Substitutions in a nanobody modelled against an MmcQ/YjbR family protein

The target is an MmcQ/YjbR family DNA-binding protein from Actinomycetota.

Target sequence: MPAARPEDVDAIAAALPHTEKGISWGDRPTWKVPEGDKGKGFVLERHPHKTAVDPETGEMYDDLLVIRVPDAGAKQALVEDDGPFFTIPHFNGYNAVLVQQSRLGEISRDELEEIITDAWITVAPKKLAREMLSS

Starting nanobody (VHH), numbered sequentially along the chain: DVQLVESGGGLVQAGGSLRLSCAASGFRFGLYLMYWGRQAPGKGREWVSGISRLGTRTAYASSVKGRFTISRDNAKNTLYLQMNNLKPEDTALYYCARYDVTDSGIGRYWGQGTQVTVSS

Predicted structure:
């Protein structure tokens, strides 16, 4: 199976129904499902922040993605695996995970597609989500 | 018609093991996140375990972690729960479920359940 790459994020998200890449909180790119003048984000690039520091280098992560997950069990499965997904105390109680774009190659493109599709389903119009799950 | 049919329950001594199966039909099994839940007498239904579409990511309630193992065989449209070192507190009706999107939002579609009784 091909390894995932950072460019696969945009390719996967753009192929999902009713999506656009916009800006949320500050000036960071966000893939979202539009809703009038607003929208619900499902994949978000996050600014470097002191709450997310690499314990090996001591530097703030500068390539993080925040990706929604369906529920706490889905979050646990990603974070407790040996893969590249993690959380921070600031995210306690949020159904989302963090991943460095530079570490996406530790999972397959099919796995990344599954994770981003699940994120999209959490915010998508019900009709489109049902069509996705029926095809 | 969507069907989830659980089997493999029964009466077992504490410390014993059981393997539950859930046969799925009427939908594309491999496209769905799948779950096990359970309901003890007089209590609400609780989540026990979940598994990703590819079967590569799993999660467990703290009360069963290390003792229970969820798995799936997408070629056979079947979900499994291996239950080891069973305790009387595990006595419950066990249900499988799929992730579901309904007119009212995100939910789960549940099967009818299989009874597990653990004697001390």
């Amino acid at each position: 199976m091909p390894a995932a790459r950072p460019e696969d994020v945009d390719a996967i998200a753009a192929a999902l129904p009713h999506t656009e890449k916009g800006i949320s909180w500050g000036d960071r790119p966000t893939w979202k499902v539009p809703e009038g003048d607003k929208g619900k984000g499902f994949v978000l690039e996050r600014h470097p922040h002191k709450t997310a520091v690499d314990p090996e280098t001591g530097e703030m992560y500068d390539d993080l993605l925040v990706i929604r997950v369906p529920d706490a069990g889905a979050k646990q499965a990603l974070v407790e695996d040996d893969g590249p997904f993690f959380t921070i105390p600031h995210f306690n109680g949020y159904n989302a995970v963090l991943v460095q774009q530079s570490r996406l190659g530790e999972i397959s493109r099919d796995e990344l597609e599954e994770i981003i599709t699940d994120a999209w389903i959490t915010v998508a119009p019900k009709k489109l989500a049902r069509e996705m799950l029926s095809s | 018609d969507v069907q989830l049919v659980e089997s493999g329950g029964g009466l077992v001594q504490a410390g014993g093991s059981l393997r539950l199966s859930c046969a799925a039909s009427g939908f594309r099994f491999g496209l769905y996140l799948m779950y096990w839940g359970r309901q003890a007498p007089g209590k609400g239904r609780e989540w026990v375990s979940g598994i990703s579409r590819l079967g590569t990511r799993t999660a467990y309630a703290s009360s069963v972690k290390g003792r229970f193992t969820i798995s799936r065989d997408n070629a056979k449209n079947t979900l499994y729960l291996q239950m080891n070192n069973l305790k009387p507190e595990d006595t419950a009706l066990y249900y499988c479920a799929r992730y579901d999107v309904t007119d009212s939002g995100i939910g789960r579609y549940w099967g009818q359940g299989t009874q597990v009784t653990v004697s001390s």

All structures and binding changes are computed by a model that predicts each variant's interface; none is measured.

The first design carries A59Y in the binder's CDR2, where alanine lies against the helical target residues G73, Q76 and A77. The mutation is predicted to impair binding. The variant cannot be placed reliably on the target, so its contacts are unknown. A methyl group this close to a helix probably leaves too little room for a tyrosine ring. The starting sequence remains the working design.

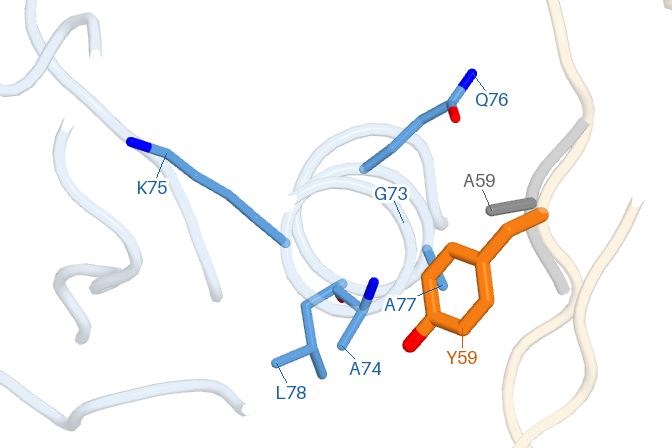
Binder mutation A59Y near target G73, Q76 and A77, with the old side chain in gray, the new one in orange and target residues in blue. Throughout, dashed lines are the polar contacts of just the one model drawn; the text follows the consensus of the predictions, so the two can differ.

The next design combines L33V in CDR1 with L54Y in CDR2. L33 touches target P70, while L54 rests against target E111 and E114 and hydrogen bonds to E114 through its backbone. This variant is expected to be a much weaker binder, and no dependable arrangement of the complex emerges. Valine may fall short of the proline, or tyrosine may crowd the glutamates, but the two effects cannot be separated.

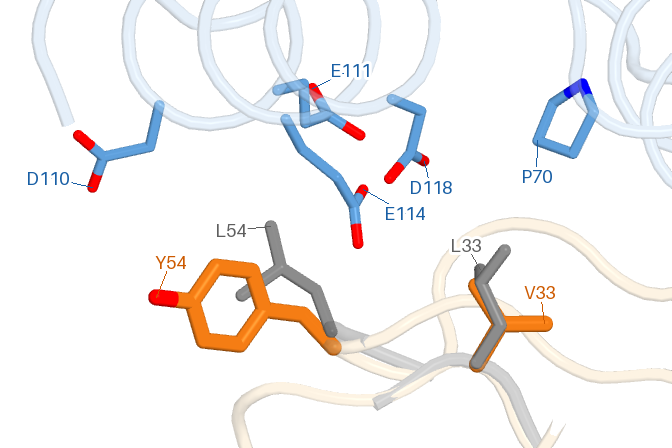
Binder mutations L54Y and L33V with target P70, D110, E111, E114 and D118.

R57Y replaces a CDR2 arginine that contacts target L78 and forms a salt bridge with target E114. The prediction is for a weaker binder, and the mutation is set aside. With the binding orientation uncertain, the ring's contacts cannot be assigned. In this sequence context, whatever tyrosine offers apparently does not make up for the lost charge pair.

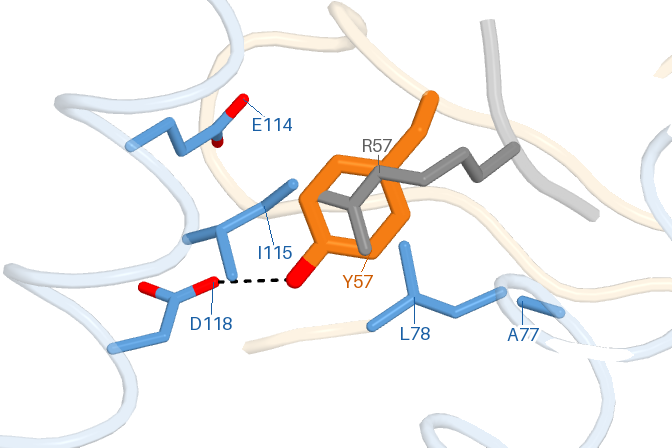
Binder mutation R57Y beside target A77, L78, E114 and I115.

In CDR3, Y99L changes a tyrosine that sits against target P70 and I121. It is predicted to improve binding and becomes part of the working design. L99 keeps the contact with P70 but no longer reaches I121, and the backbone of binder V101 gains a hydrogen bond to target R130. A smaller hydrophobic side chain may let the loop settle more favorably while still covering the nonpolar proline ring.

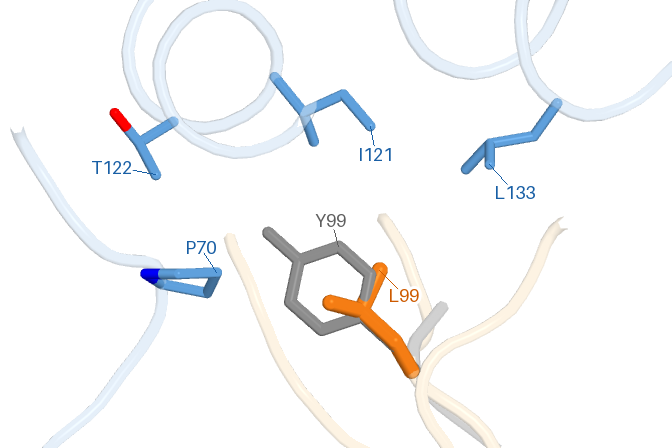
Binder mutation Y99L with target P70, I121, T122 and L133.

With L99 in place, L33F puts an aromatic ring at the CDR1 position that touches target P70. The result is expected to be a weaker binder than the working design, so leucine stays. F33 meets target A74 instead of P70, and binder R57 picks up a contact with target A77. The ring may fit poorly in the space beside the proline, and its new neighbor seems an inadequate replacement.

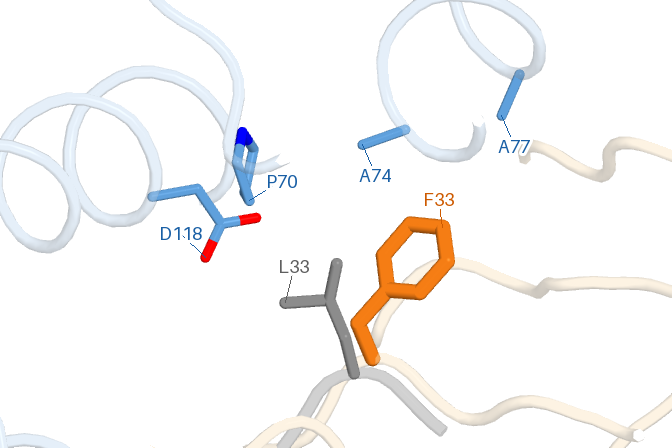
Binder mutation L33F among target P70, A74, A77 and D118.

R57D and A59T are introduced together in CDR2. In the working design, R57 lies along target L78 and I115 and forms salt bridges with target E111 and E114, while A59 touches target Q76 and A77. The pair is predicted to impair binding severely, and the model finds no trustworthy placement. Aspartate would bring a negative charge toward the glutamates, and the branched threonine could crowd the helix. Either might account for the loss.

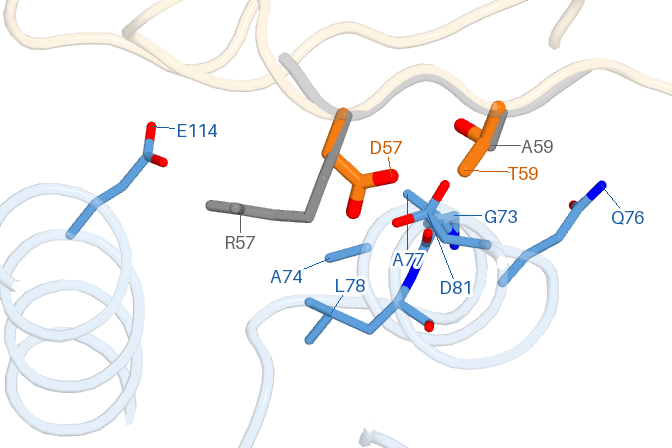
Binder mutations R57D and A59T near target Q76, A77, L78, D81 and E114.

Another design pairs R57M with V101W. The first mutation removes the arginine's charge beside target E111 and E114. The second enlarges a CDR3 valine that nestles against target K126, A129 and R130, with its backbone hydrogen bonded to R130. A much weaker binder is expected, and the new contacts are unresolved. Methionine can preserve nonpolar contact but not salt bridges, and tryptophan may be too large for the valine's site.

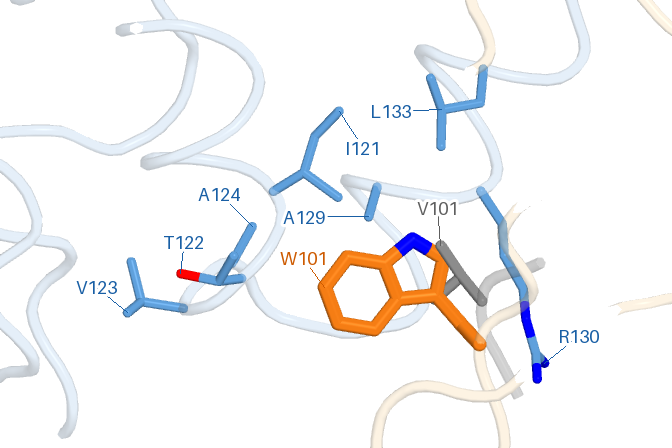
Binder mutation V101W beside target I121, T122, A129, R130 and L133.

L33I and R57N alter the leucine at target P70 and the arginine that spans target L78, I115, E111 and E114. Together they are predicted to impair binding greatly, leaving no well-defined complex. Asparagine is short, polar and neutral, so it plausibly supplies neither the arginine's reach to the hydrophobic residues nor its charge. Any separate cost of isoleucine's different branching is unknown.

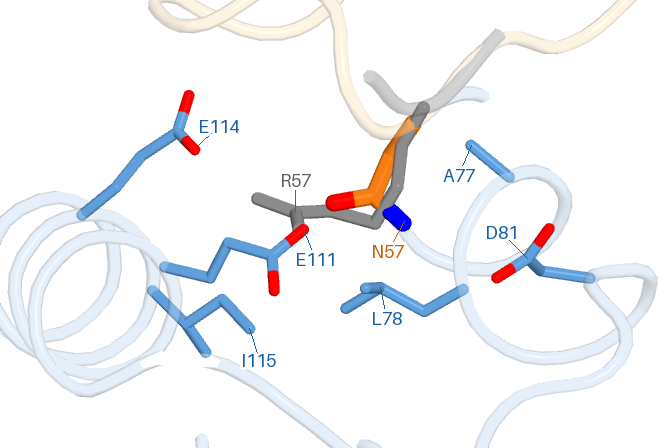
Binder mutation R57N with target L78, D81, E111, E114 and I115.

R57M is next combined with D103E. Alongside the arginine at the target's glutamates, this changes a CDR3 aspartate that forms a salt bridge with target R130 and touches target K126, to which its backbone also hydrogen bonds. The design is expected to be a far weaker binder, and its position on the target is uncertain. Glutamate keeps the charge but could shift the geometry of the salt bridge. R57M is common to this design and the one with V101W, which casts suspicion on it without isolating its effect.

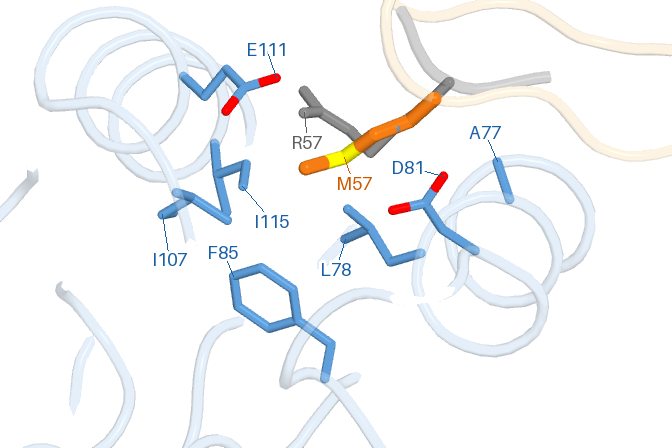
Binder mutation R57M among target L78, D81, F85, I107, E111 and I115.

R57W alone exchanges the same arginine, with its salt bridges and its contacts to target L78 and I115, for the largest aromatic side chain. Binding is predicted to be strongly impaired. No reliable structure shows where the indole goes, but here the loss belongs to a single mutation. Tryptophan probably gives up the charge pairing without fitting the space between the target's helices.

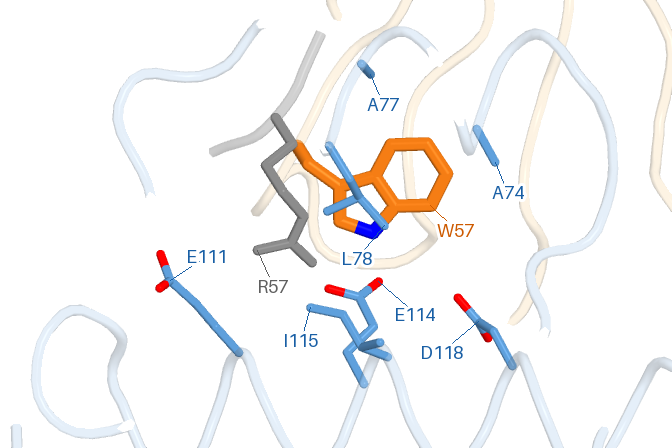
Binder mutation R57W near target A77, L78, E111, E114 and I115.

The following design carries R53A and A59K in CDR2. R53 forms a salt bridge with target D118 and lies against target E114, which its backbone hydrogen bonds; A59 faces target Q76 and A77. This combination is expected to make a much weaker binder, and the model does not settle on a binding mode. Alanine cannot keep the salt bridge, and lysine may be too long for the space at position 59. Tyrosine, threonine and lysine there all accompany predicted losses, although only tyrosine is tested alone.

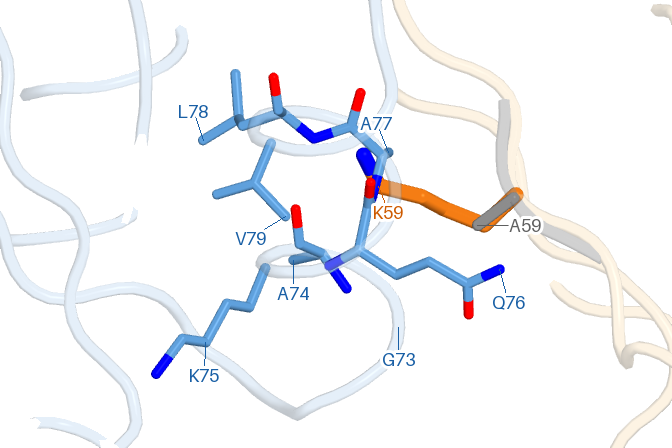
Binder mutation A59K beside target G73, Q76 and A77.

L54H is then paired with R57W. L54 contacts target D110, E111 and E114, with a backbone hydrogen bond to E114, and R57 pairs with both glutamates. The two mutations are predicted to impair binding sharply, with no dependable contacts to inspect. Because R57W causes a large predicted loss by itself, this design says little about histidine at position 54 except that it does not rescue the tryptophan.

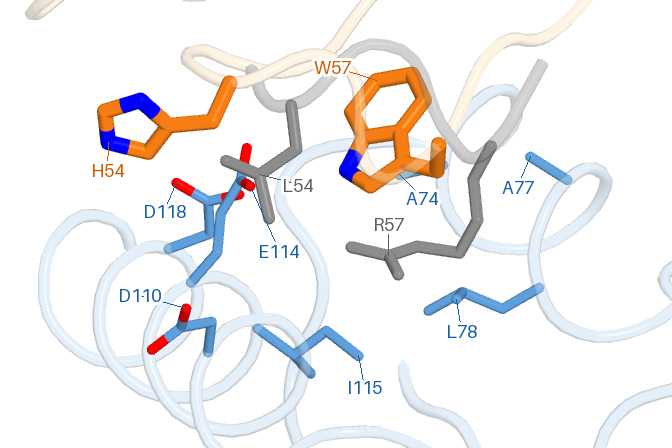
Binder mutations R57W and L54H with target L78, D110, E114 and I115.

L31K and R57Y change the CDR1 leucine that touches target L133 and the arginine that engages target L78, I115, E111 and E114. This variant is expected to be a much stronger binder, and both mutations join Y99L in the working design. K31 still touches L133 and adds a hydrogen bond to the backbone of target M132. Y57 fits against target A77, L78, D81, E111 and I115. Nearby, binder T56 gains contact with target E111, while binder L54 loses its backbone hydrogen bond to target E114.

Lysine probably suits its site because its aliphatic stem can stand in for leucine while its amino group reaches a backbone carbonyl. The tyrosine ring appears to cover a partly hydrophobic patch between helices. R57Y alone is predicted to impair binding in the starting sequence, however, so the gain may come from K31, or tyrosine may be useful only alongside K31 or L99.

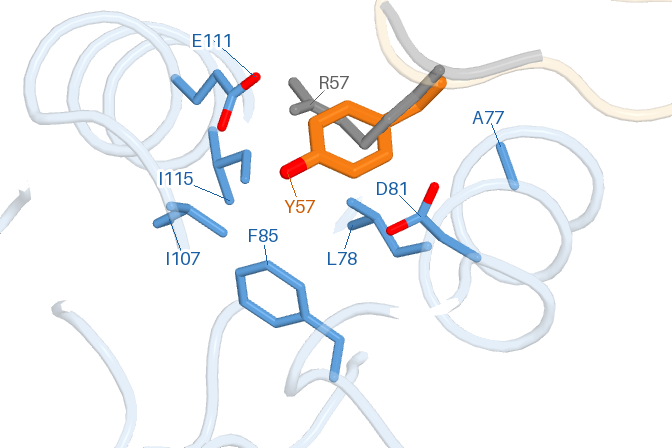
Binder mutation R57Y among target A77, L78, D81, E111 and I115.

From this working design, Y57R restores arginine at the patch around target L78 and I115, and R108L replaces a CDR3 arginine that forms a salt bridge with target D71. The pair is predicted to impair binding substantially. R57 touches L78 and forms salt bridges with target D81 and E111, whereas L108 makes no consistent contact. Binder L54 regains its hydrogen bond to target E114, and binder R53 loses contact with target T117. The new charge pairs apparently cannot offset the combined loss of the ring and the link to D71.

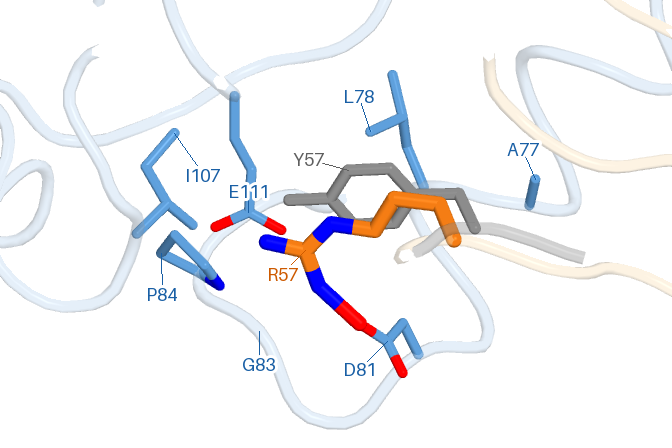
Binder mutation Y57R with target A77, L78, D81 and E111.

R28S and V101E both lie opposite the target's C-terminal region. In CDR1, R28 rests on target S135 and hydrogen bonds to its backbone, while V101 contacts target K126, A129 and R130. A far weaker binder is expected, and the complex is poorly defined. Serine is probably too short to reach S135. Glutamate might seem suited to the nearby lysine and arginine, but valine may be using their nonpolar stems, where a carboxylate would fit badly. Neither mutation is tested alone.

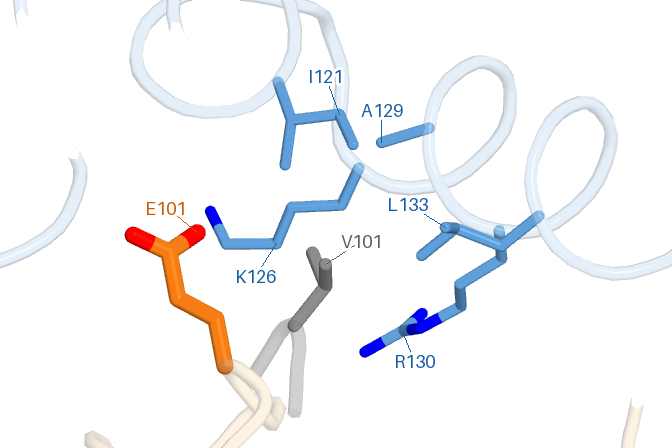
Binder mutation V101E near target K126, A129, R130 and L133.

Y32F removes the hydroxyl from a CDR1 tyrosine that lies against target L133, and the accompanying Y57R replaces the ring beside target L78 and I115. This design is predicted to impair binding. F32 keeps the contact with L133, and R57 touches L78 and pairs with target E111. The hydrogen bond from binder L54 to target E114 returns, but binder R53 and T56 no longer rest against target T117 and E111, respectively. The contact changes cluster in CDR2, suggesting that tyrosine is preferable at position 57 in this background, although the missing hydroxyl may also matter.

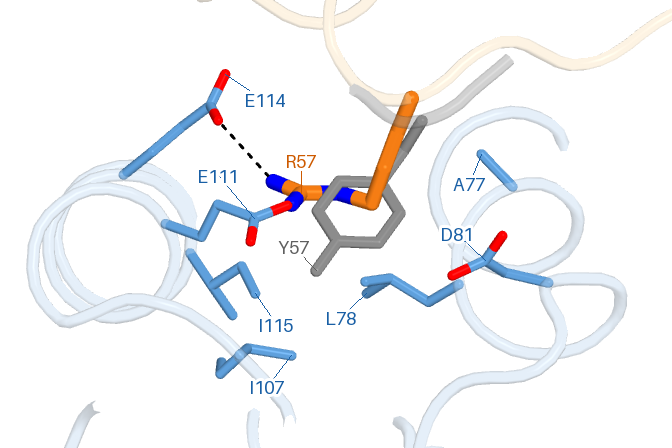
Binder mutation Y57R beside target L78, D81, E111, E114 and I115.

Y32S and T102S shorten the tyrosine at target L133 and a CDR3 threonine that only grazes target K126 and R130. The variant is expected to be a much weaker binder. S102 remains as peripheral as the threonine, while S32 has no persistent contact. Binder R28 loses its hydrogen bond to target S135, and binder K31 loses both its hydrogen bond to target M132 and its contact with L133. This pattern suggests that the ring at position 32 supports the neighboring CDR1 contacts, though a contribution from T102S is not excluded.

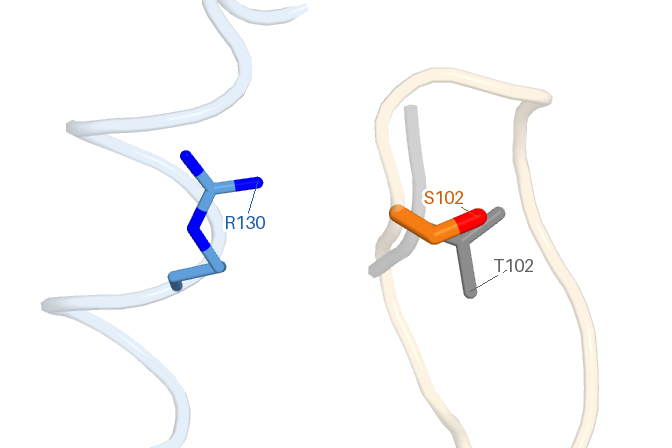
Binder mutation T102S with target R130.

The best design overall carries L31K, R57Y and Y99L. It is expected to be a much stronger binder than the starting nanobody, and its interface is predicted with moderate confidence.

Best design sequence: DVQLVESGGGLVQAGGSLRLSCAASGFRFGKYLMYWGRQAPGKGREWVSGISRLGTYTAYASSVKGRFTISRDNAKNTLYLQMNNLKPEDTALYYCARLDVTDSGIGRYWGQGTQVTVSS

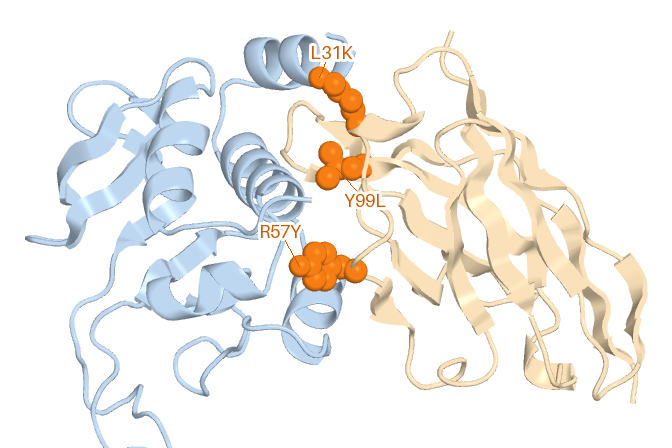
The whole final complex, with the target in pale blue, the binder in pale orange and the side chains that differ from the start as orange spheres.

The predictions favor a binder whose CDR2 matches both the acidic and the nonpolar parts of the target's helices. Binder R53 supplies a positive charge for target D118, binder S52 and T56 hydrogen bond to target E114 and E111, and binder L54 lies against those glutamates. At position 57, tyrosine covering target L78 and I115 is favored in the company of K31 and L99, whereas arginine does better in the starting sequence. Position 59 appears to need a side chain as small as alanine.

In CDR1, the favored arrangement is an aromatic ring at position 32 against target L133, with the long hydrogen bond donors R28 and K31 reaching the target's C-terminal backbone. In CDR3, it is modest hydrophobic side chains at positions 99 and 101, together with salt bridges from binder D103 to target R130 and from binder R108 to target D71. Single mutations argue against phenylalanine at position 33, tryptophan at 57 and tyrosine at 59. Less directly, the paired mutations argue against aspartate, asparagine or methionine at 57, a bulky or acidic residue at 101, loss of the ring at 32, and removal of the arginines at 28, 53 and 108.